# Designing a nanobody against a DUF2922 family protein

The target is a DUF2922 family protein from Andreesenia angusta, or possibly one domain of it. The site combines a helical face with neighbouring strand and loop residues, offering hydrophobic side chains bordered by glutamates. The binder is a nanobody (VHH) of 118 residues.

All structures and binding changes here are computed, and none is measured in the lab.

Target sequence: MELLRTDLQLEVVLANGEEDKFLIRDVNPEMSDLYVTEMAGIIAETFEIKGQNITRVKDVSIIKTNRVQHELPA

Starting nanobody: EVQLQASGGGLVQPGGSLRLSCAASGISVSELVVSWYRQAPGKQREVVATIIDASITLYQDSVEGRFTISRDMAKNTVYLQMNSLKPEDTAVYFCNAIDFSNRRLRYWGQGTQVTVSS

Predicted structure:
């Protein structure tokens, strides 16, 4: 098994009440849960999506993409 | 004392490039979350790009693929490389920093004017 990439997905609520998801690609795979929580909070405090402030972080997911090699029949 | 010095603005033709610099003193950029904001005439200030660490960068949709935020630890500076500039990118650009370990500590640099006009 080979870890190819770790991504961070945030699901947020915007100031206009809409929900949105966005992906931060290729993050450090060894981030602690505490660091992930702090980073999500900082993003919500500083960044805008579709011209809207983020009012709440609904969910944070760590997505790991792995490659498993299989031998193919001849 | 922590200070941010933004520079690199100027007049450029559409399709051109500029690199903005936000030089920090009094603190290492490794301890900061740095964002570039811009404010066009008659509009509210908006975030353009944010760098949290070497692997975490965020971009406003309108600039993604054209702008790149990065940092140079040896120079203690955060850059915004702006390529394929459009007249809509005309604004005063500001750098902002938040101390990662104490988010009540926030810093603003002075603005640098970017004008994209033929």
């Amino acid at each position: 098994m080979e870890l190819l990439r770790t991504d961070l997905q945030l699901e947020v609520v915007l100031a206009n009440g809409e929900e949105d998801k966005f992906l931060i690609r290729d993050v450090n795979p060894e981030m602690s849960d505490l660091y992930v929580t702090e980073m999500a909070g900082i993003i919500a405090e500083t960044f805008e999506i579709k011209g809207q402030n983020i009012t709440r972080v609904k969910d944070v997911s760590i997505i790991k993409t792995n490659r498993v090699q299989h031998e193919l029949p001849a | 004392e922590v200070q941010l010095q933004a520079s690199g603005g100027g007049l450029v033709q559409p399709g051109g490039s500029l690199r903005l610099s936000c030089a920090a003193s009094g603190i290492s950029v490794s301890e900061l979350v740095v964002s570039w904001y811009r404010q066009a005439p008659g509009k509210q200030r908006e975030v353009v790009a944010t760098i949290i660490d070497a692997s975490i960068t965020l971009y406003q949709d309108s600039v993604e693929g054209r702008f790149t935020i990065s940092r140079d630890m040896a120079k203690n500076t955060v850059y915004l490389q702006m390529n394929s500039l459009k007249p809509e990118d005309t604004a005063v650009y500001f750098c902002n920093a938040i101390d990662f370990s104490n988010r009540r500590l926030r810093y603003w640099g002075q603005g640098t004017q970017v004008t994209v006009s033929s």

Numbering runs sequentially along each chain, not by an antibody scheme. Every change is in the binder and is judged against the current lead, the best design so far.

## Round 1

Problem: I52M changes a CDR2 residue resting against target M39 and I43. How should this variant rank against the starting design?

Solution: Below it in predicted binding, so the start remains the current lead. No reliable pose emerges, but the longer, more flexible methionine may fit this hydrophobic patch less well.

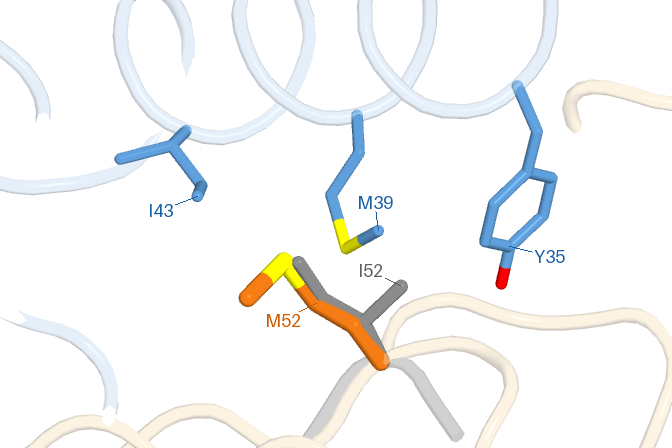
I52M overlaid on the earlier pose near target Y35, M39 and I43, with the old side chain gray, the new one orange and target residues blue. Here and below, any dashes link polar atoms that lie close in one sampled model; the text counts only contacts that most of the models share.

## Round 2

Problem: V33F changes a CDR1 contact with target I42. R103Q replaces a CDR3 arginine that forms salt bridges with target E38 and E45, hydrogen-bonds to the E38 backbone and lies against I42 and E45. Is this bad news for binding?

Solution: Yes, predicted binding falls, and both are dropped. The model cannot place the variant dependably. Crowding by phenylalanine or the lost charge could be responsible.

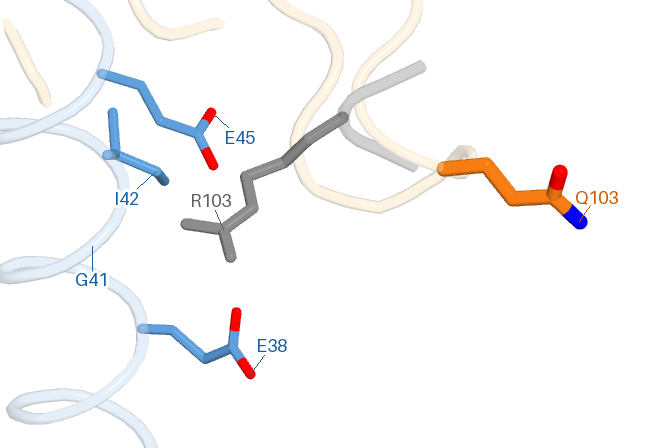
R103Q overlaid on the earlier pose near target E38, G41, I42 and E45.

## Round 3

Problem: I56R alters a CDR2 residue nestled against target I24 and M39. Is the variant a weaker or stronger partner?

Solution: Much weaker, the prediction suggests, and it is discarded. There is no trustworthy pose, but burying a charge among hydrophobic side chains is probably costly.

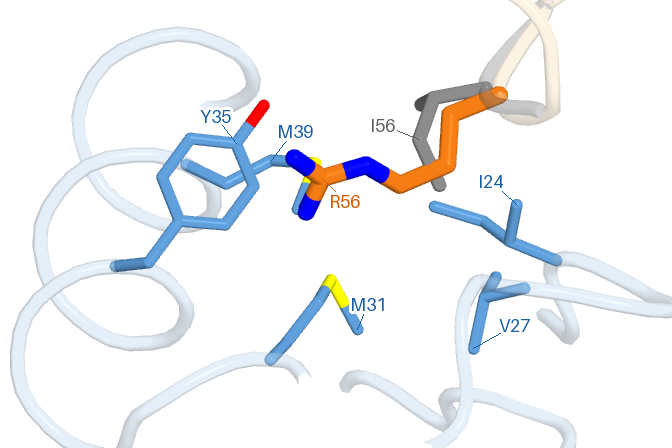
I56R overlaid on the earlier pose near target I24, V27, M31, Y35 and M39.

## Round 4

Problem: T50V changes a CDR2 residue grazing target F47, and R103K replaces the arginine spanning target E38, I42 and E45. Should I worry that these might wreck binding?

Solution: No, predicted binding stays about level, and the current lead stands. V50 brushes target T46 and F47, while K103 retains only I42. The arginine's salt bridges seem dispensable, unless V50 compensates.

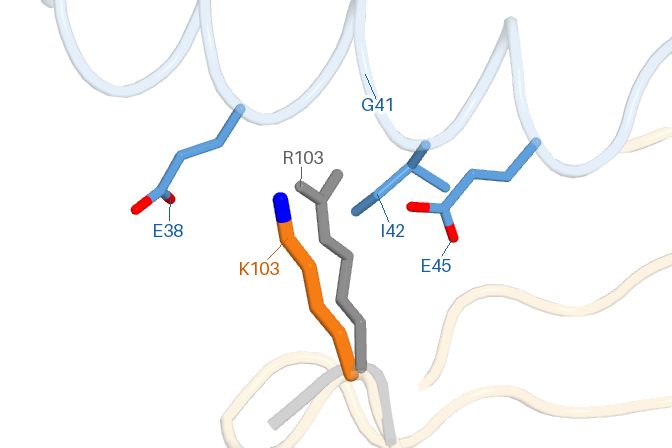
R103K beside target E38, G41, I42 and E45.

## Round 5

Problem: I52L revisits the contact with target M39 and I43, and F100R replaces a CDR3 ring lying against target Y35 and I42. What happens to binding?

Solution: It is predicted to improve, and both changes enter the current lead. L52 adds target I42 to its contacts, R100 hydrogen-bonds to Y35 and leans on M39, and binder S55 settles against N28. Leucine may fill the patch better while arginine suits its polar rim, but their contributions cannot be separated.

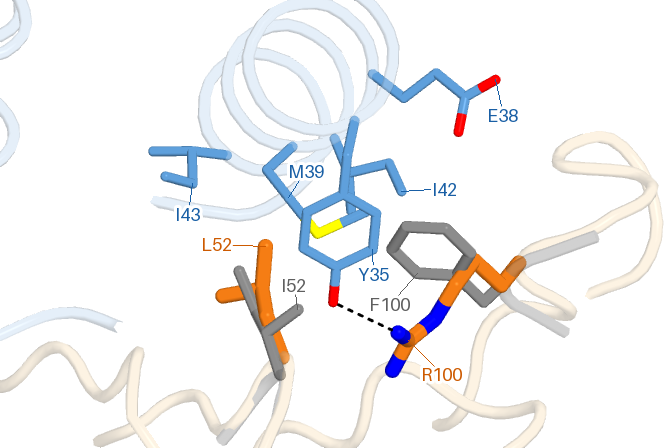
I52L and F100R among target Y35, E38, M39, I42 and I43.

## Round 6

Problem: S55A removes a CDR2 hydroxyl from a residue that touches target V27 and N28 and hydrogen-bonds to the N28 backbone. L58V shortens a CDR2 side chain among target F22, I24, I43 and F47. Would these compromise the binder's hold?

Solution: Yes, severely in the prediction, so neither is kept. A55 loses the hydrogen bond and only skims target D26, V27 and N28. V58 keeps the same neighbours but may fill the space less well. Either could explain the drop.

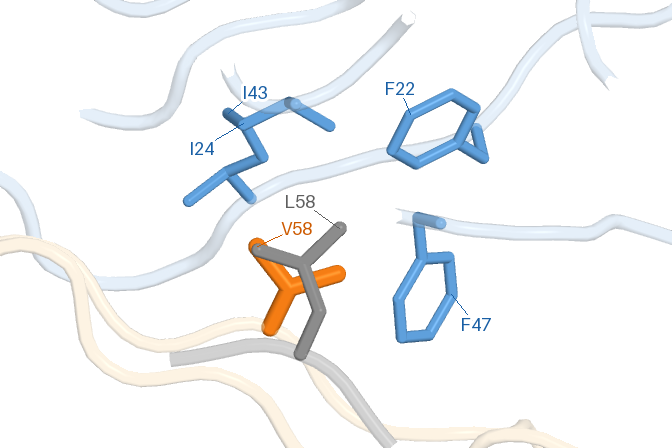
L58V among target F22, I24, I43 and F47.

## Round 7

Problem: S55T adds a methyl group to the serine beside target V27 and N28. How should it rank against the current lead?

Solution: About level in predicted binding, so serine stays. T55 preserves both contacts and the hydrogen bond to the N28 backbone, suggesting that either small hydroxyl-bearing residue serves.

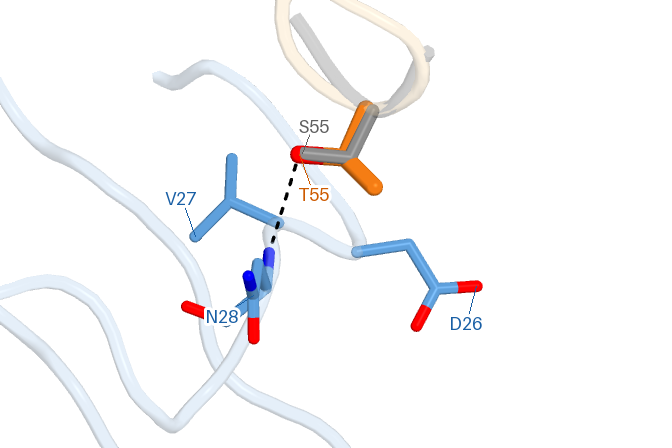
S55T beside target D26, V27 and N28.

## Round 8

Problem: Y59H swaps a CDR2 ring that only brushes target F47. Is that bad news for binding?

Solution: No, it is predicted to be good news, and H59 joins the current lead. Histidine touches F47 just as lightly, so the contacts do not explain the gain.

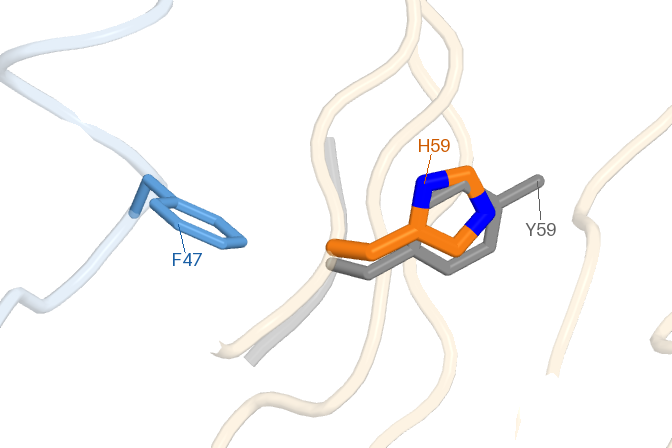
Y59H beside target F47.

## Round 9

Problem: T57L changes a CDR2 residue grazing target I24, and I98L changes a CDR3 residue resting on target T46. Does this make a weaker or stronger partner?

Solution: Stronger, by the computation, and both are carried forward. L57 still grazes I24, L98 only skirts target I42, E45 and T46, and binder R103 no longer lies against E45. These contacts offer no clear reason for the improvement.

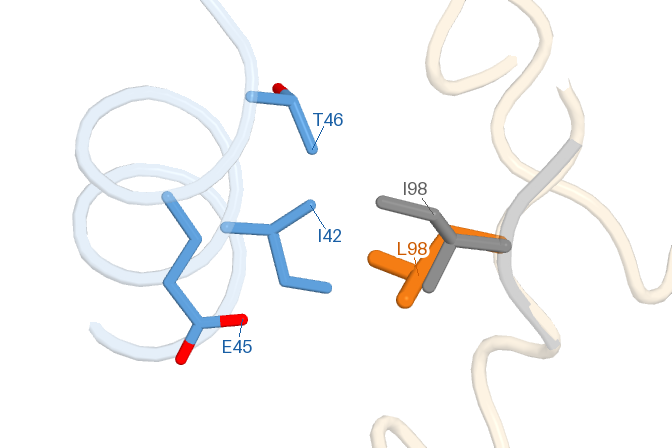
I98L beside target I42, E45 and T46.

## Round 10

Problem: D53A replaces a CDR2 aspartate hydrogen-bonded to target Y35, and L57I reshapes the light contact with target I24. Should I worry about these?

Solution: Yes, binding is predicted to worsen sharply, and both are rejected. A53 cannot make the hydrogen bond, while I57 still grazes I24. Binder S55 loosens against target N28, and I56 loses a contact it had acquired with M31. Aspartate may help position the loop, though L57I could share the blame.

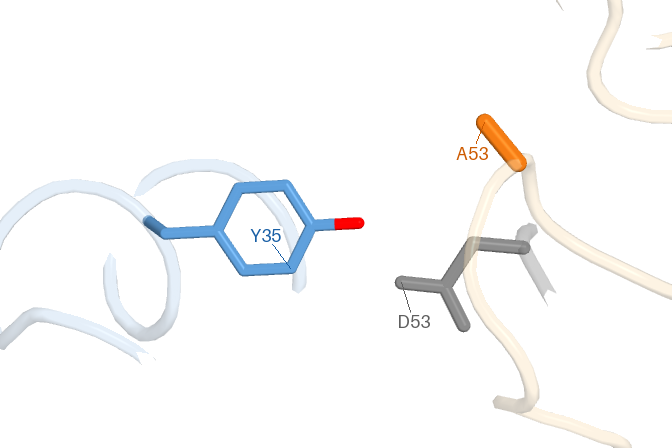
D53A beside target Y35.

## Round 11

Problem: S35T enlarges a binder CDR1 residue just within reach of target T46, and D53E lengthens the partner of target Y35. What happens to binding?

Solution: Predicted binding deteriorates greatly, leaving the current lead unchanged. T35 still skims T46, while E53 only brushes target M31 and Y35, without the hydrogen bond. Binder T50, S55 and I56 lose packing against target F47, N28 and M31, respectively. Charge alone seems insufficient at position 53, although S35T may contribute.

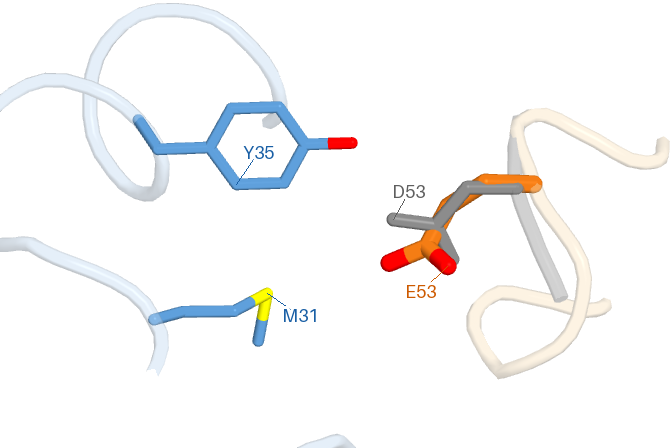
D53E beside target M31 and Y35.

## Round 12

Problem: L52V shortens the side chain against target M39, I42 and I43, and D53N neutralizes the partner of target Y35. Would this compromise the hold?

Solution: Yes, the modelled hold is far weaker, and both are dropped. N53 keeps the hydrogen bond, but V52 reaches only I42. Binder V33 and L98 gain contact with target T46, and I56 with I43, without making up the loss. Valine may be too short, or aspartate's charge may also matter.

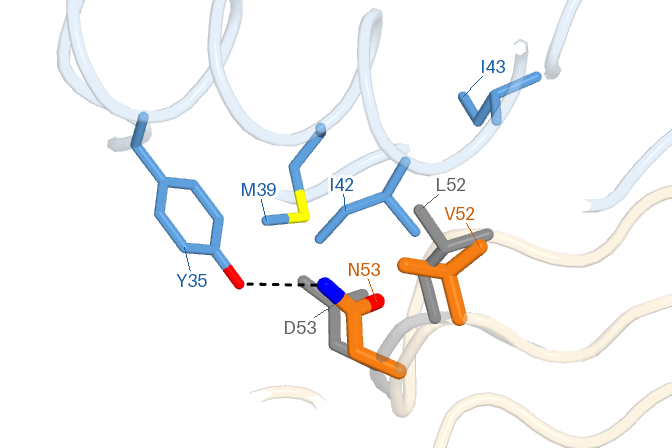
L52V and D53N among target Y35, M39, I42 and I43.

## Round 13

Problem: L52F sets a ring where leucine meets target M39, I42 and I43. L58E introduces an acid among target F22, I24, I43 and F47. How should this variant rank?

Solution: Far below the current lead in predicted binding, so it is set aside. No dependable pose results. A buried charge, an oversized ring or both could disrupt the hydrophobic centre.

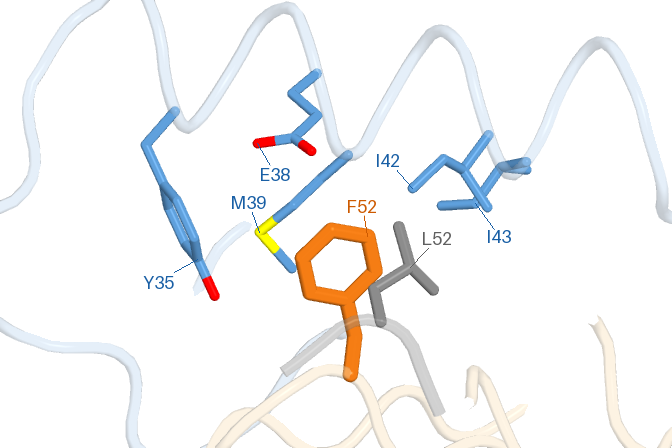
L52F among target Y35, E38, M39, I42 and I43.

## Round 14

Problem: T50I changes a residue now seated against target F47, and L58F enlarges the one among target F22, I24, I43 and F47. Is this bad news for binding?

Solution: Yes, very bad in the prediction, and neither is kept. I50 touches target T46 and F47, but F58 retains only F47, and binder Q60 loses its hydrogen bond to the target's E48 backbone. The ring may not fit leucine's pocket, or the enlarged pair may crowd F47.

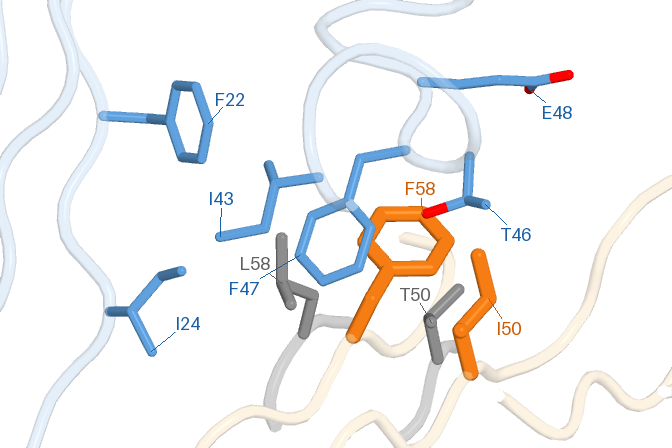
L58F and T50I among target F22, I24, I43, T46, F47 and E48.

## Round 15

Problem: L58P replaces the leucine in that same pocket, and R100P replaces an arginine that now only grazes target Y35, M39 and I42. Is the variant a weaker or stronger partner?

Solution: Far weaker, according to the model, and it is discarded. Its placement is unresolved. Proline offers less reach and restricts the backbone, which could distort either CDR.

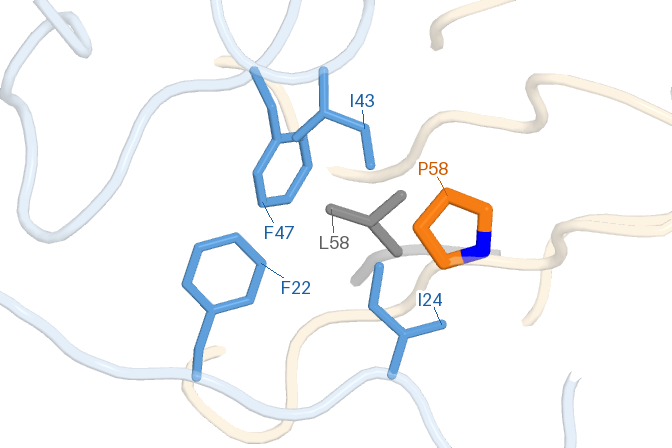
L58P overlaid on the earlier pose near target F22, I24, I43 and F47.

## Round 16

Problem: D53M replaces the hydrogen-bond partner of target Y35, and R103V replaces the arginine that touches target I42 and pairs with E45. Should I worry about binding?

Solution: Yes, it is predicted to suffer badly, and the current lead stands. No credible pose emerges. Since lysine at 103 was tolerated without salt bridges, D53M is a plausible cause, though valine's shortness and lack of charge could also count.

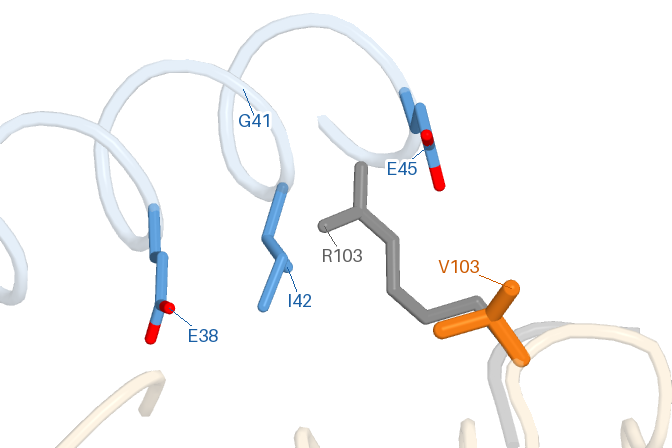
R103V overlaid on the earlier pose near target E38, G41, I42 and E45.

## The resulting design

The best design comes from round 9 and carries I52L, T57L, Y59H, I98L and F100R. Its predicted binding is far better than the start's, and its interface is modelled with confidence.

Final nanobody: EVQLQASGGGLVQPGGSLRLSCAASGISVSELVVSWYRQAPGKQREVVATILDASILLHQDSVEGRFTISRDMAKNTVYLQMNSLKPEDTAVYFCNALDRSNRRLRYWGQGTQVTVSS

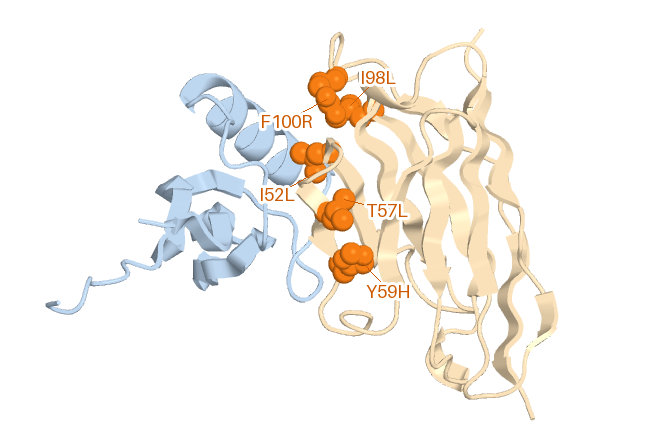
The whole final complex, with the target pale blue, the binder pale orange and side chains that differ from the start as orange spheres.

## What this target wants

The predictions favor a hydrophobic centre supplied by CDR2: binder L52 against target M39, I42 and I43, I56 against I24, M31 and M39, and L58 against F22, I24, I43 and F47. Binder V33 adds contact with target I42, while V47, T50 and Q60 gather around target F47 and E48.

At the rim, they favor binder D53 hydrogen-bonding to target Y35, and serine or threonine at 55 for the N28 backbone. Binder R103 and R106 pair with target E45, though lysine at 103 appears tolerable. H59 and the pair L57 and L98 help for reasons the contacts leave open, and R100 is supported only together with L52.

The predictions argue against methionine at 52 and arginine at 56. They also disfavor smaller, aromatic, acidic or proline replacements for L58, valine or phenylalanine at 52, and every tested replacement for D53, though each of those came with a second change.